User: The target is the ferredoxin subunit of a 3-phenylpropionate/cinnamic acid dioxygenase from Planctomycetota: MEGYELVAKESEFEQDGRKEVIVDDVPVLLIKQDGKYYAIEDVCSHDGQPLTDGPIENCQITCPRHGAKFDLATGAALCMPATEGIPTYDIKIEAGEIWLCEN
The starting binder is a nanobody: QVQLQESGGGLVQPGGSLRLSCAASGSDLDILAQGWYRQVPGKERELVATINIYDEESFADSARGRFTISRGNAKNTVYLQMNNLKPEDTAVYYCWSTTKSNPRSGTWGQGTQVTVSS

Structure prediction before any mutation:
Amino acid sequence: MEGYELVAKESEFEQDGRKEVIVDDVPVLLIKQDGKYYAIEDVCSHDGQPLTDGPIENCQITCPRHGAKFDLATGAALCMPATEGIPTYDIKIEAGEIWLCEN
Amino acid sequence: QVQLQESGGGLVQPGGSLRLSCAASGSDLDILAQGWYRQVPGKERELVATINIYDEESFADSARGRFTISRGNAKNTVYLQMNNLKPEDTAVYYCWSTTKSNPRSGTWGQGTQVTVSS
Repeated sequence: MEGYELVAKESEFEQDGRKEVIVDDVPVLLIKQDGKYYAIEDVCSHDGQPLTDGPIENCQITCPRHGAKFDLATGAALCMPATEGIPTYDIKIEAGEIWLCEN
Repeated sequence: QVQLQESGGGLVQPGGSLRLSCAASGSDLDILAQGWYRQVPGKERELVATINIYDEESFADSARGRFTISRGNAKNTVYLQMNNLKPEDTAVYYCWSTTKSNPRSGTWGQGTQVTVSS
């Protein structure tokens, strides 16, 4: 898989959830929500700390410290205090394996 | 350019404690957040704890309640106090830091080994 890095198996996500992974030395959060996978850089663009355990609702993750929200599909910042989005990753699933590539 | 140096790792018995230190150095330091990830053998690096320049903390579930994180007075050093250590805490602990100029991409230290074994 050119440009893609194997990060997980689908069997790890029998229910919705999240997994911390590393892609090319960058912390990334792999998320399954409502049966769909998303991958975002695991960082709040406002305070530089990980989003890791932030609440996920309506395809959005909320920074637990100041309430910045980011869209899981696009990485877009959806409310203050964040003004910049975060990077997302392309996802391919083949033979039960989940692969990520920097978008 | 930020450089990170960990210290304080070692061998400890189950139930014991260790205190890790991470010192940041370099020209024009503009640290925004600093803390630790760890890599358990056979697994990916995972969050342990971070703290930002506003003293706001972030903890993984596995660390919450047992570990505390603090910043030194110089504000370029952070400490991880690890209490009630378990064999599952055995890992290489890496310091990690983000800067105001690059808040989305962090810098890694070289790691310090923590081994919890009787």
How does it sit on the target?

Expert: It has no reliably predicted pose. All structures and outcomes here are computed, and real binding may differ. Numbering runs sequentially along each chain, without an antibody scheme. Each round mutates the reference, meaning the best binder so far.

User: Is A33S beneficial for engaging the target?

Expert: No, it is predicted to be inconsequential. It adds a hydroxyl in CDR1, but the binder still finds no settled position.

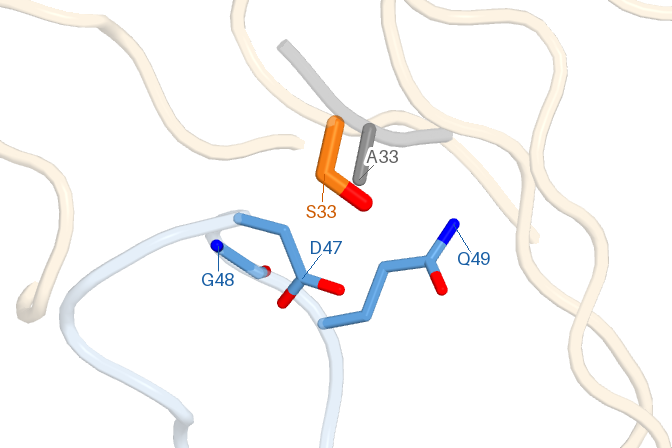
A33S near target D47, G48 and Q49, with the old side chain gray, the new one orange and target residues blue. These views use one predicted model apiece and draw its polar contacts as dashes; the description keeps to bonds found in a majority of the models.

User: Does A33S+S58F bind more tightly or more loosely than the reference?

Expert: Neither; predicted binding is about the same. Adding an aromatic ring in CDR2 alongside the serine still leaves the pose uncertain.

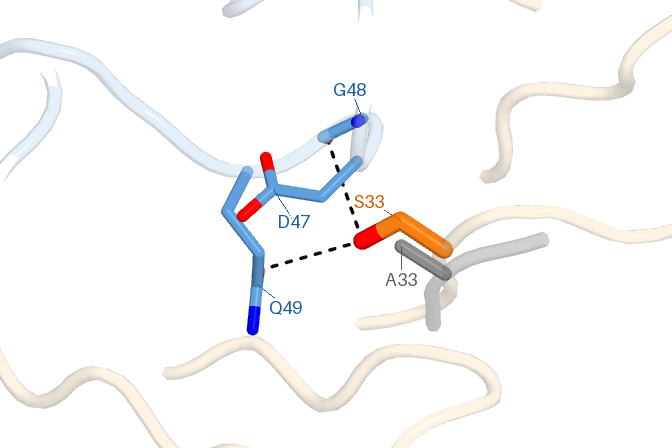
A33S with target D47, G48 and Q49.

User: Could I51L+E57A+R104S boost binding?

Expert: No, it is expected to reduce binding. It reshapes a CDR2 hydrophobic residue and removes charges from CDR2 and CDR3. With no dependable pose, contacts cannot explain the decline.

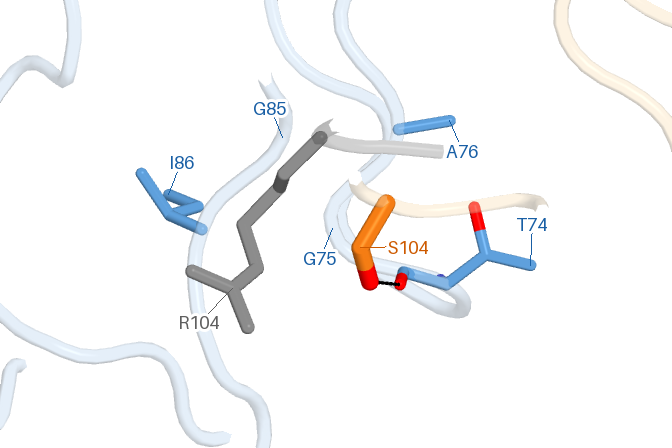
R104S near target A76, G85 and I86, with the old binder laid onto the new pose.

User: Is I51T+E56D+F59H an upgrade or a downgrade?

Expert: A predicted downgrade. Two CDR2 residues become more polar and an acid gets shorter, but placement remains unresolved and the cause is unclear.

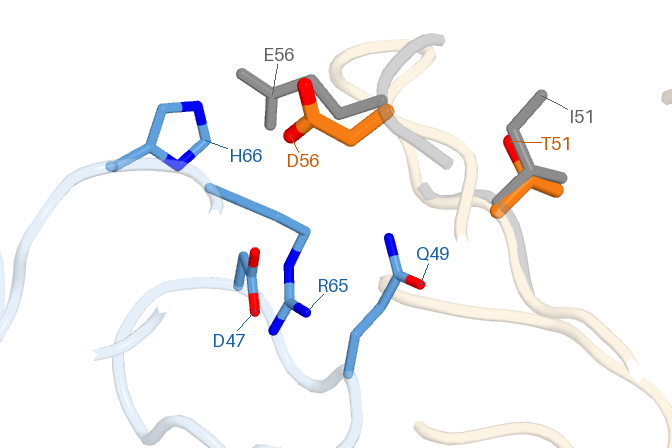
E56D and I51T with target D47, Q49, R65 and H66.

User: Does I51L+S58F+S105H help engagement?

Expert: Yes, it is predicted to be beneficial, and it becomes the reference. A defined pose emerges. In CDR2, F58 rests against target P50 and D53, while L51 only grazes target Q49. In CDR3, H105 lies against target V26 and hydrogen bonds to target E102, and its backbone bonds to target E41.

Aromatic rings pack well on proline, and histidine can donate a hydrogen bond to an acid. I51L and S58F have each appeared without producing a pose, which points toward H105, though the combination may be what matters.

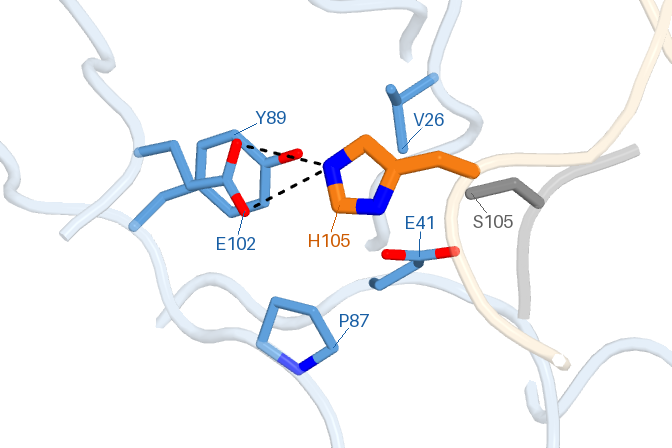
S105H with target V26, E41 and E102.

User: Does L51I+F58D+T98V bind more tightly or more loosely?

Expert: Far more loosely in the prediction, and the pose is lost. In the reference, L51 and CDR3's T98 make only glancing contact, whereas F58 covers target P50 and D53. Replacing that ring with an acid beside another acid is a plausible cause, but it is not isolated.

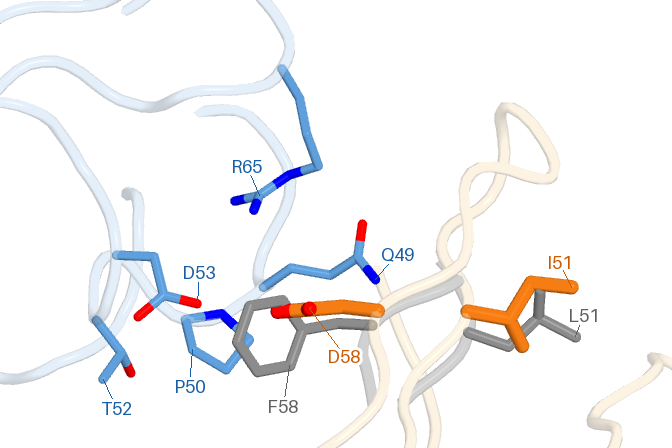
F58D and L51I with target Q49, P50, T52 and D53.

User: Could A33S boost binding on this reference?

Expert: Yes, predicted binding improves, and the mutation is kept. Like alanine, serine fits against target G48, but it also hydrogen bonds to that glycine's backbone. Elsewhere, binder R104 gains a salt bridge with target E84, while binder W96 leaves target V43. The hydroxyl made no difference earlier, probably because it helps only once other contacts position CDR1.

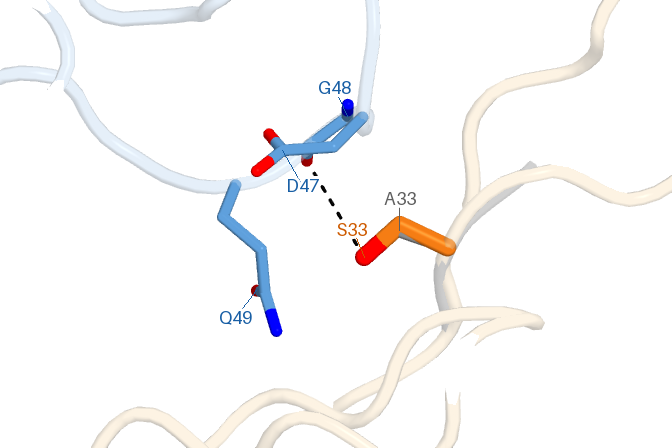
A33S with target D47, G48 and Q49.

User: Is L32V+L51V an upgrade or a downgrade?

Expert: A large predicted downgrade, with no stable placement. In the reference, CDR1's L32 lies on target D47 and G48, and L51 skims target Q49. Shorter, beta-branched valines might lose that reach or distort the loops; either could be responsible.

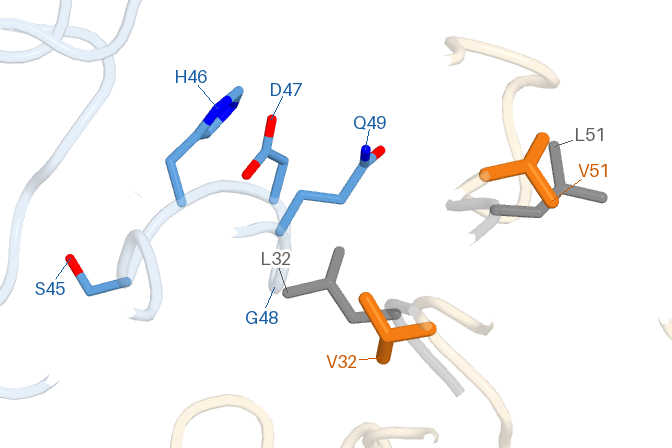
L32V and L51V with target D47, G48 and Q49.

User: Is S33L+T98N+R104H beneficial?

Expert: No, it is predicted to be strongly detrimental. The pose disappears, along with S33's bond to target G48, T98's light touch there, and R104's contacts with target E84 and P87. Leucine cannot make serine's hydrogen bond and may crowd the glycine, but the other mutations could contribute.

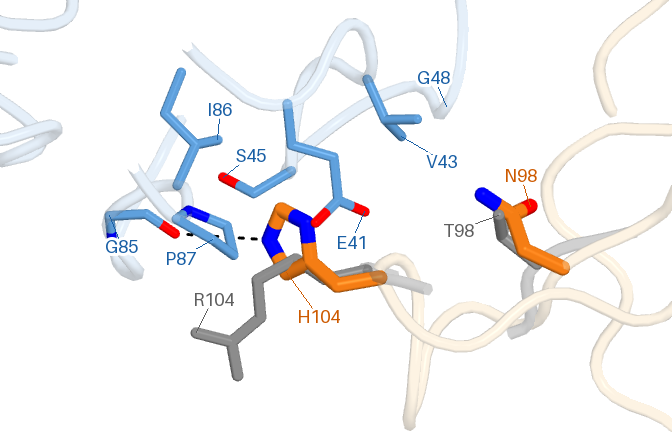
R104H and T98N with target V43, G48, G85 and P87.

User: Does E56Y tighten or loosen binding?

Expert: It greatly loosens predicted binding, leaving no trustworthy pose. CDR2's E56 lies against target R65, hydrogen bonds to target H66, and bonds through its backbone to target Q49. Although target D47 is close and shares its charge, an acid may suit the neighboring arginine better than a bulky neutral ring does.

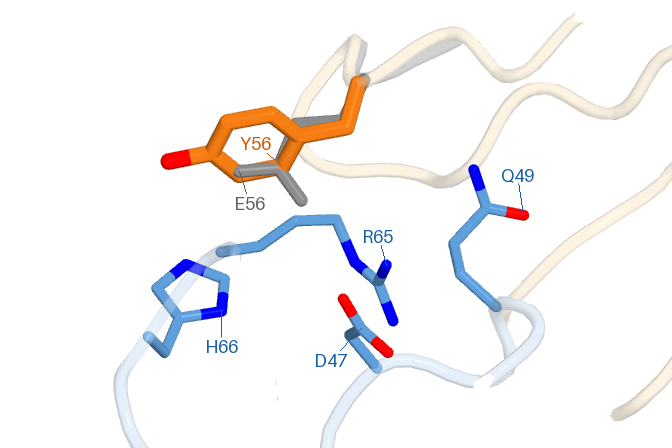
E56Y with target D47, Q49, R65 and H66.

User: Could T50A+T98N strengthen binding?

Expert: No, expected binding falls sharply and the pose dissolves. Alanine removes the hydroxyl that CDR2's T50 uses to bond with target Q49. Asparagine replaces a threonine that just brushes target G48. T98N has now featured in two steep declines, but never alone.

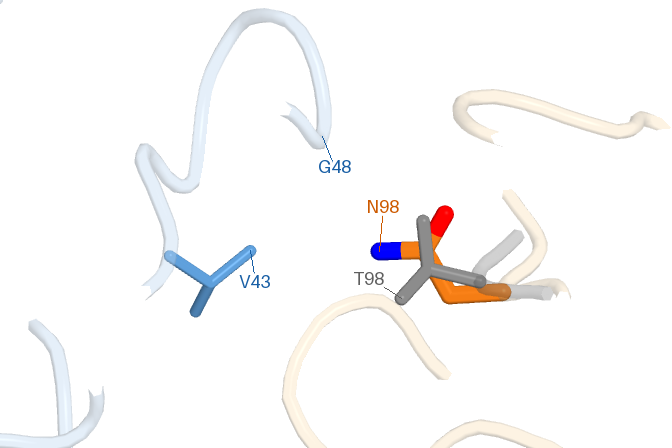
T98N near target V43 and G48, with the variant laid onto the earlier design's pose.

User: Is R104H alone an upgrade or a downgrade?

Expert: A predicted upgrade, giving a new reference. Histidine gives up the salt bridge to target E84, but stays on target P87, adds packing on target I86, and hydrogen bonds to the backbone of target G85. A compact ring seems to fit this loop better than a long, flexible arginine.

Binder Y54 also gains a hydrogen bond to target H46, and W96 returns to target V43. Binder H105 loses a bond to target E41 but keeps its backbone link. This result shifts suspicion for the S33L+T98N+R104H decline toward the other two mutations.

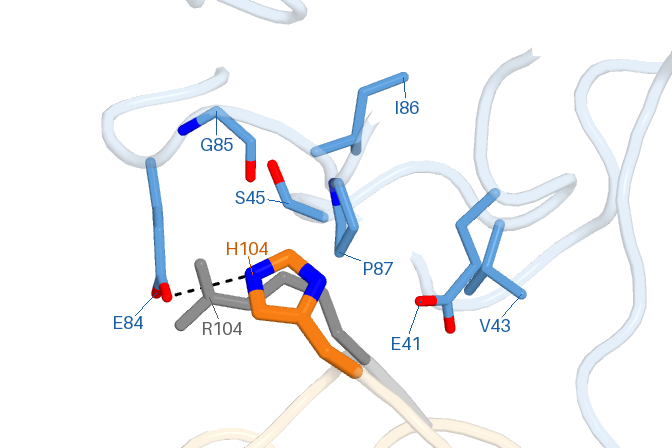
R104H with target E84, G85, I86 and P87.

User: Does H105F benefit engagement?

Expert: No, the model finds it highly detrimental and can no longer place the binder. H105 packs against target V26 and E102, hydrogen bonds to E102, and holds target E41 through its backbone. Phenylalanine retains a ring but lacks the nitrogens, suggesting that this site needs hydrogen bonding as well as packing.

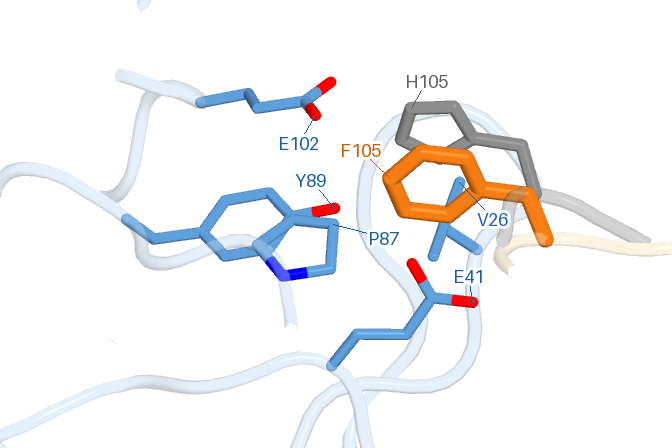
H105F near target V26, E41 and E102, with the variant laid onto the earlier design's pose.

User: Does L32F+L51T+T98D bind more tightly or more loosely?

Expert: Much more loosely by prediction, with no clear pose. Phenylalanine may overfill L32's place against target H46, D47 and G48. Threonine makes position 51, at the edge of target Q49, more polar, and aspartate puts a charge near hydrophobic target V43. Their effects cannot be separated.

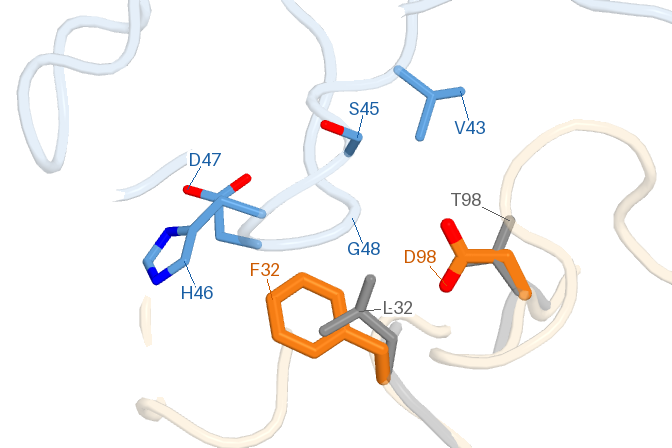
L32F and T98D near target V43, H46, D47 and G48, with the variant laid onto the earlier design's pose.

User: Could T50Y boost binding?

Expert: No, it is expected to reduce binding severely, and the pose is lost. Tyrosine has a hydroxyl too, but holds it much farther out than the threonine that bonds to target Q49. Together with the earlier alanine variant, this suggests that position 50 needs a small polar side chain.

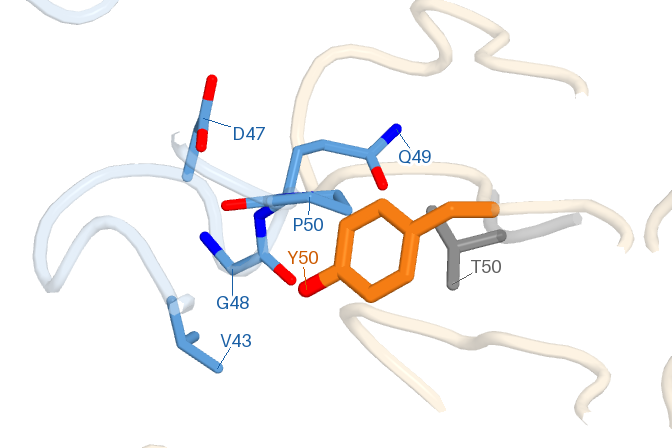
T50Y near target G48, Q49 and P50, with the variant laid onto the earlier design's pose.

User: Is Y54E+H105D an upgrade or a downgrade?

Expert: A predicted downgrade, though the binder stays docked. CDR2's Y54 spreads across target H46, D47 and H66 and bonds to H46; glutamate offers only a hydrogen bond to H66. D105 makes no lasting contact where histidine engaged target V26, E41 and E102. Both mutations trade a ring for an acid near target acids, so lost packing and repulsion probably contribute. Binder N52 also shifts its bond from the backbone of target D47 to the side chain.

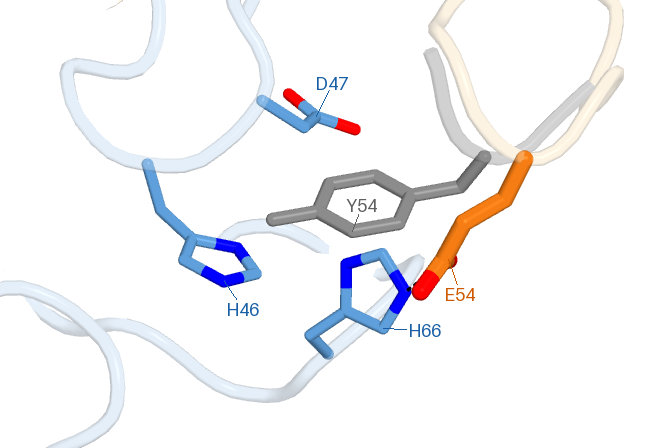
Y54E with target H46, D47 and H66.

User: With H104 now in place, is E56Y beneficial?

Expert: No, it is again predicted to be very detrimental. This time a pose survives. Tyrosine keeps the bonds to target Q49 and H66, packs on target R65 and H66, and removes the like-charge pairing with target D47, while binder Y54 loses its bond to target H46. These contacts hardly explain so large a drop, though losing the negative charge near R65 may matter.

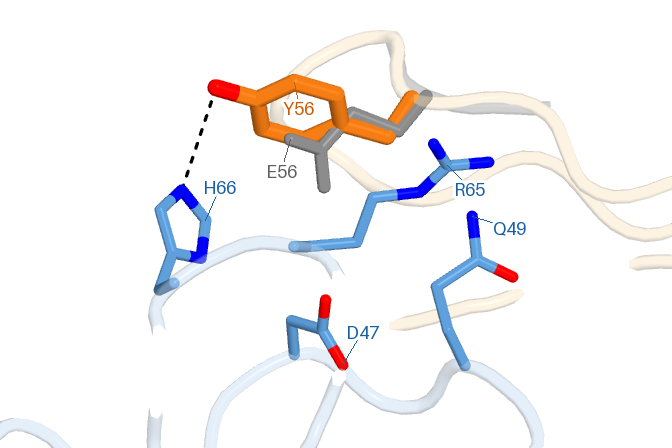
E56Y with target D47, Q49, R65 and H66.

User: Does E56D+T98V bind more tightly or more loosely?

Expert: More tightly in the prediction, and both mutations are carried forward. D56 remains near target D47, against target R65 and backbone-bonded to target Q49, but loses the bond to target H66. V98 packs on target V43, which threonine only grazed; exchanging a hydroxyl for a methyl suits that hydrophobic neighbor.

Binder N52 gains packing on target D47 and W96 on target P27, while H104 lets go of target G85 and I86. Neither mutation can take sole credit, and both appeared earlier in combinations that fared worse.

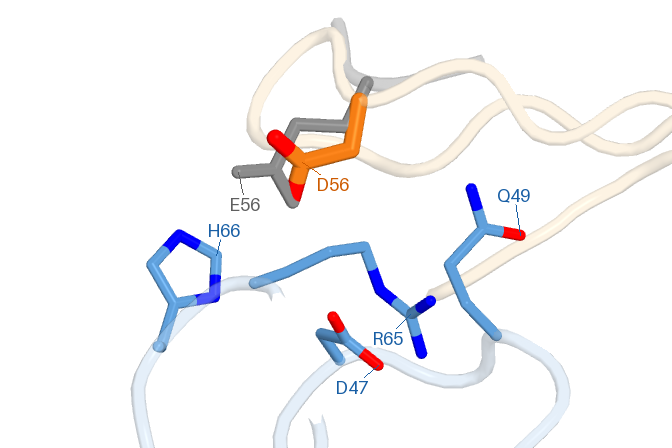
E56D with target D47, Q49, R65 and H66.

User: Which design is best overall?

Expert: This last one, A33S+I51L+E56D+S58F+T98V+R104H+S105H. It has a confidently modelled interface and far better predicted binding than the start.
Its sequence is: QVQLQESGGGLVQPGGSLRLSCAASGSDLDILSQGWYRQVPGKERELVATLNIYDDEFFADSARGRFTISRGNAKNTVYLQMNNLKPEDTAVYYCWSVTKSNPHHGTWGQGTQVTVSS

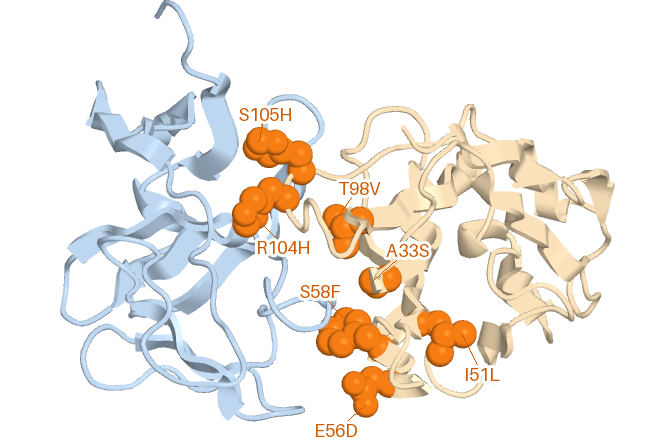
The final complex, with the target pale blue, the binder pale orange and side chains that differ from the start as orange spheres.

User: What does this target want from a binder?

Expert: The predictions favor a close fit along the target's loop from H46 to D53. Small hydroxyl residues at binder positions 33 and 50 bond to target G48 and Q49, with L32 and N52 against target D47. Aromatic rings flank them, Y54 on target H46 and H66, and F58 on target P50, T52 and D53. Position 56 favors an acid beside target R65. Leucine is retained at 51, though its role is unclear.

In CDR3, the predictions favor a hydrogen-bonding ring at 105, with histidine meeting target V26 and E102. Histidine also suits 104, against target P87, while W96 and V98 provide hydrophobic packing on target V43. The framework contributes too, although no round varies it: Y37 meets target P27, E44 and R45 meet target I22, L47 meets target P50, and W108 meets target D25.

The clearest things to avoid are tyrosine at 50 or 56 and phenylalanine at 105. With less certainty, since they appear only in combinations, the predictions also disfavor acids at 54, 58, 98 or 105, asparagine at 98, bulk at 33, and replacing the leucines at 32 and 51.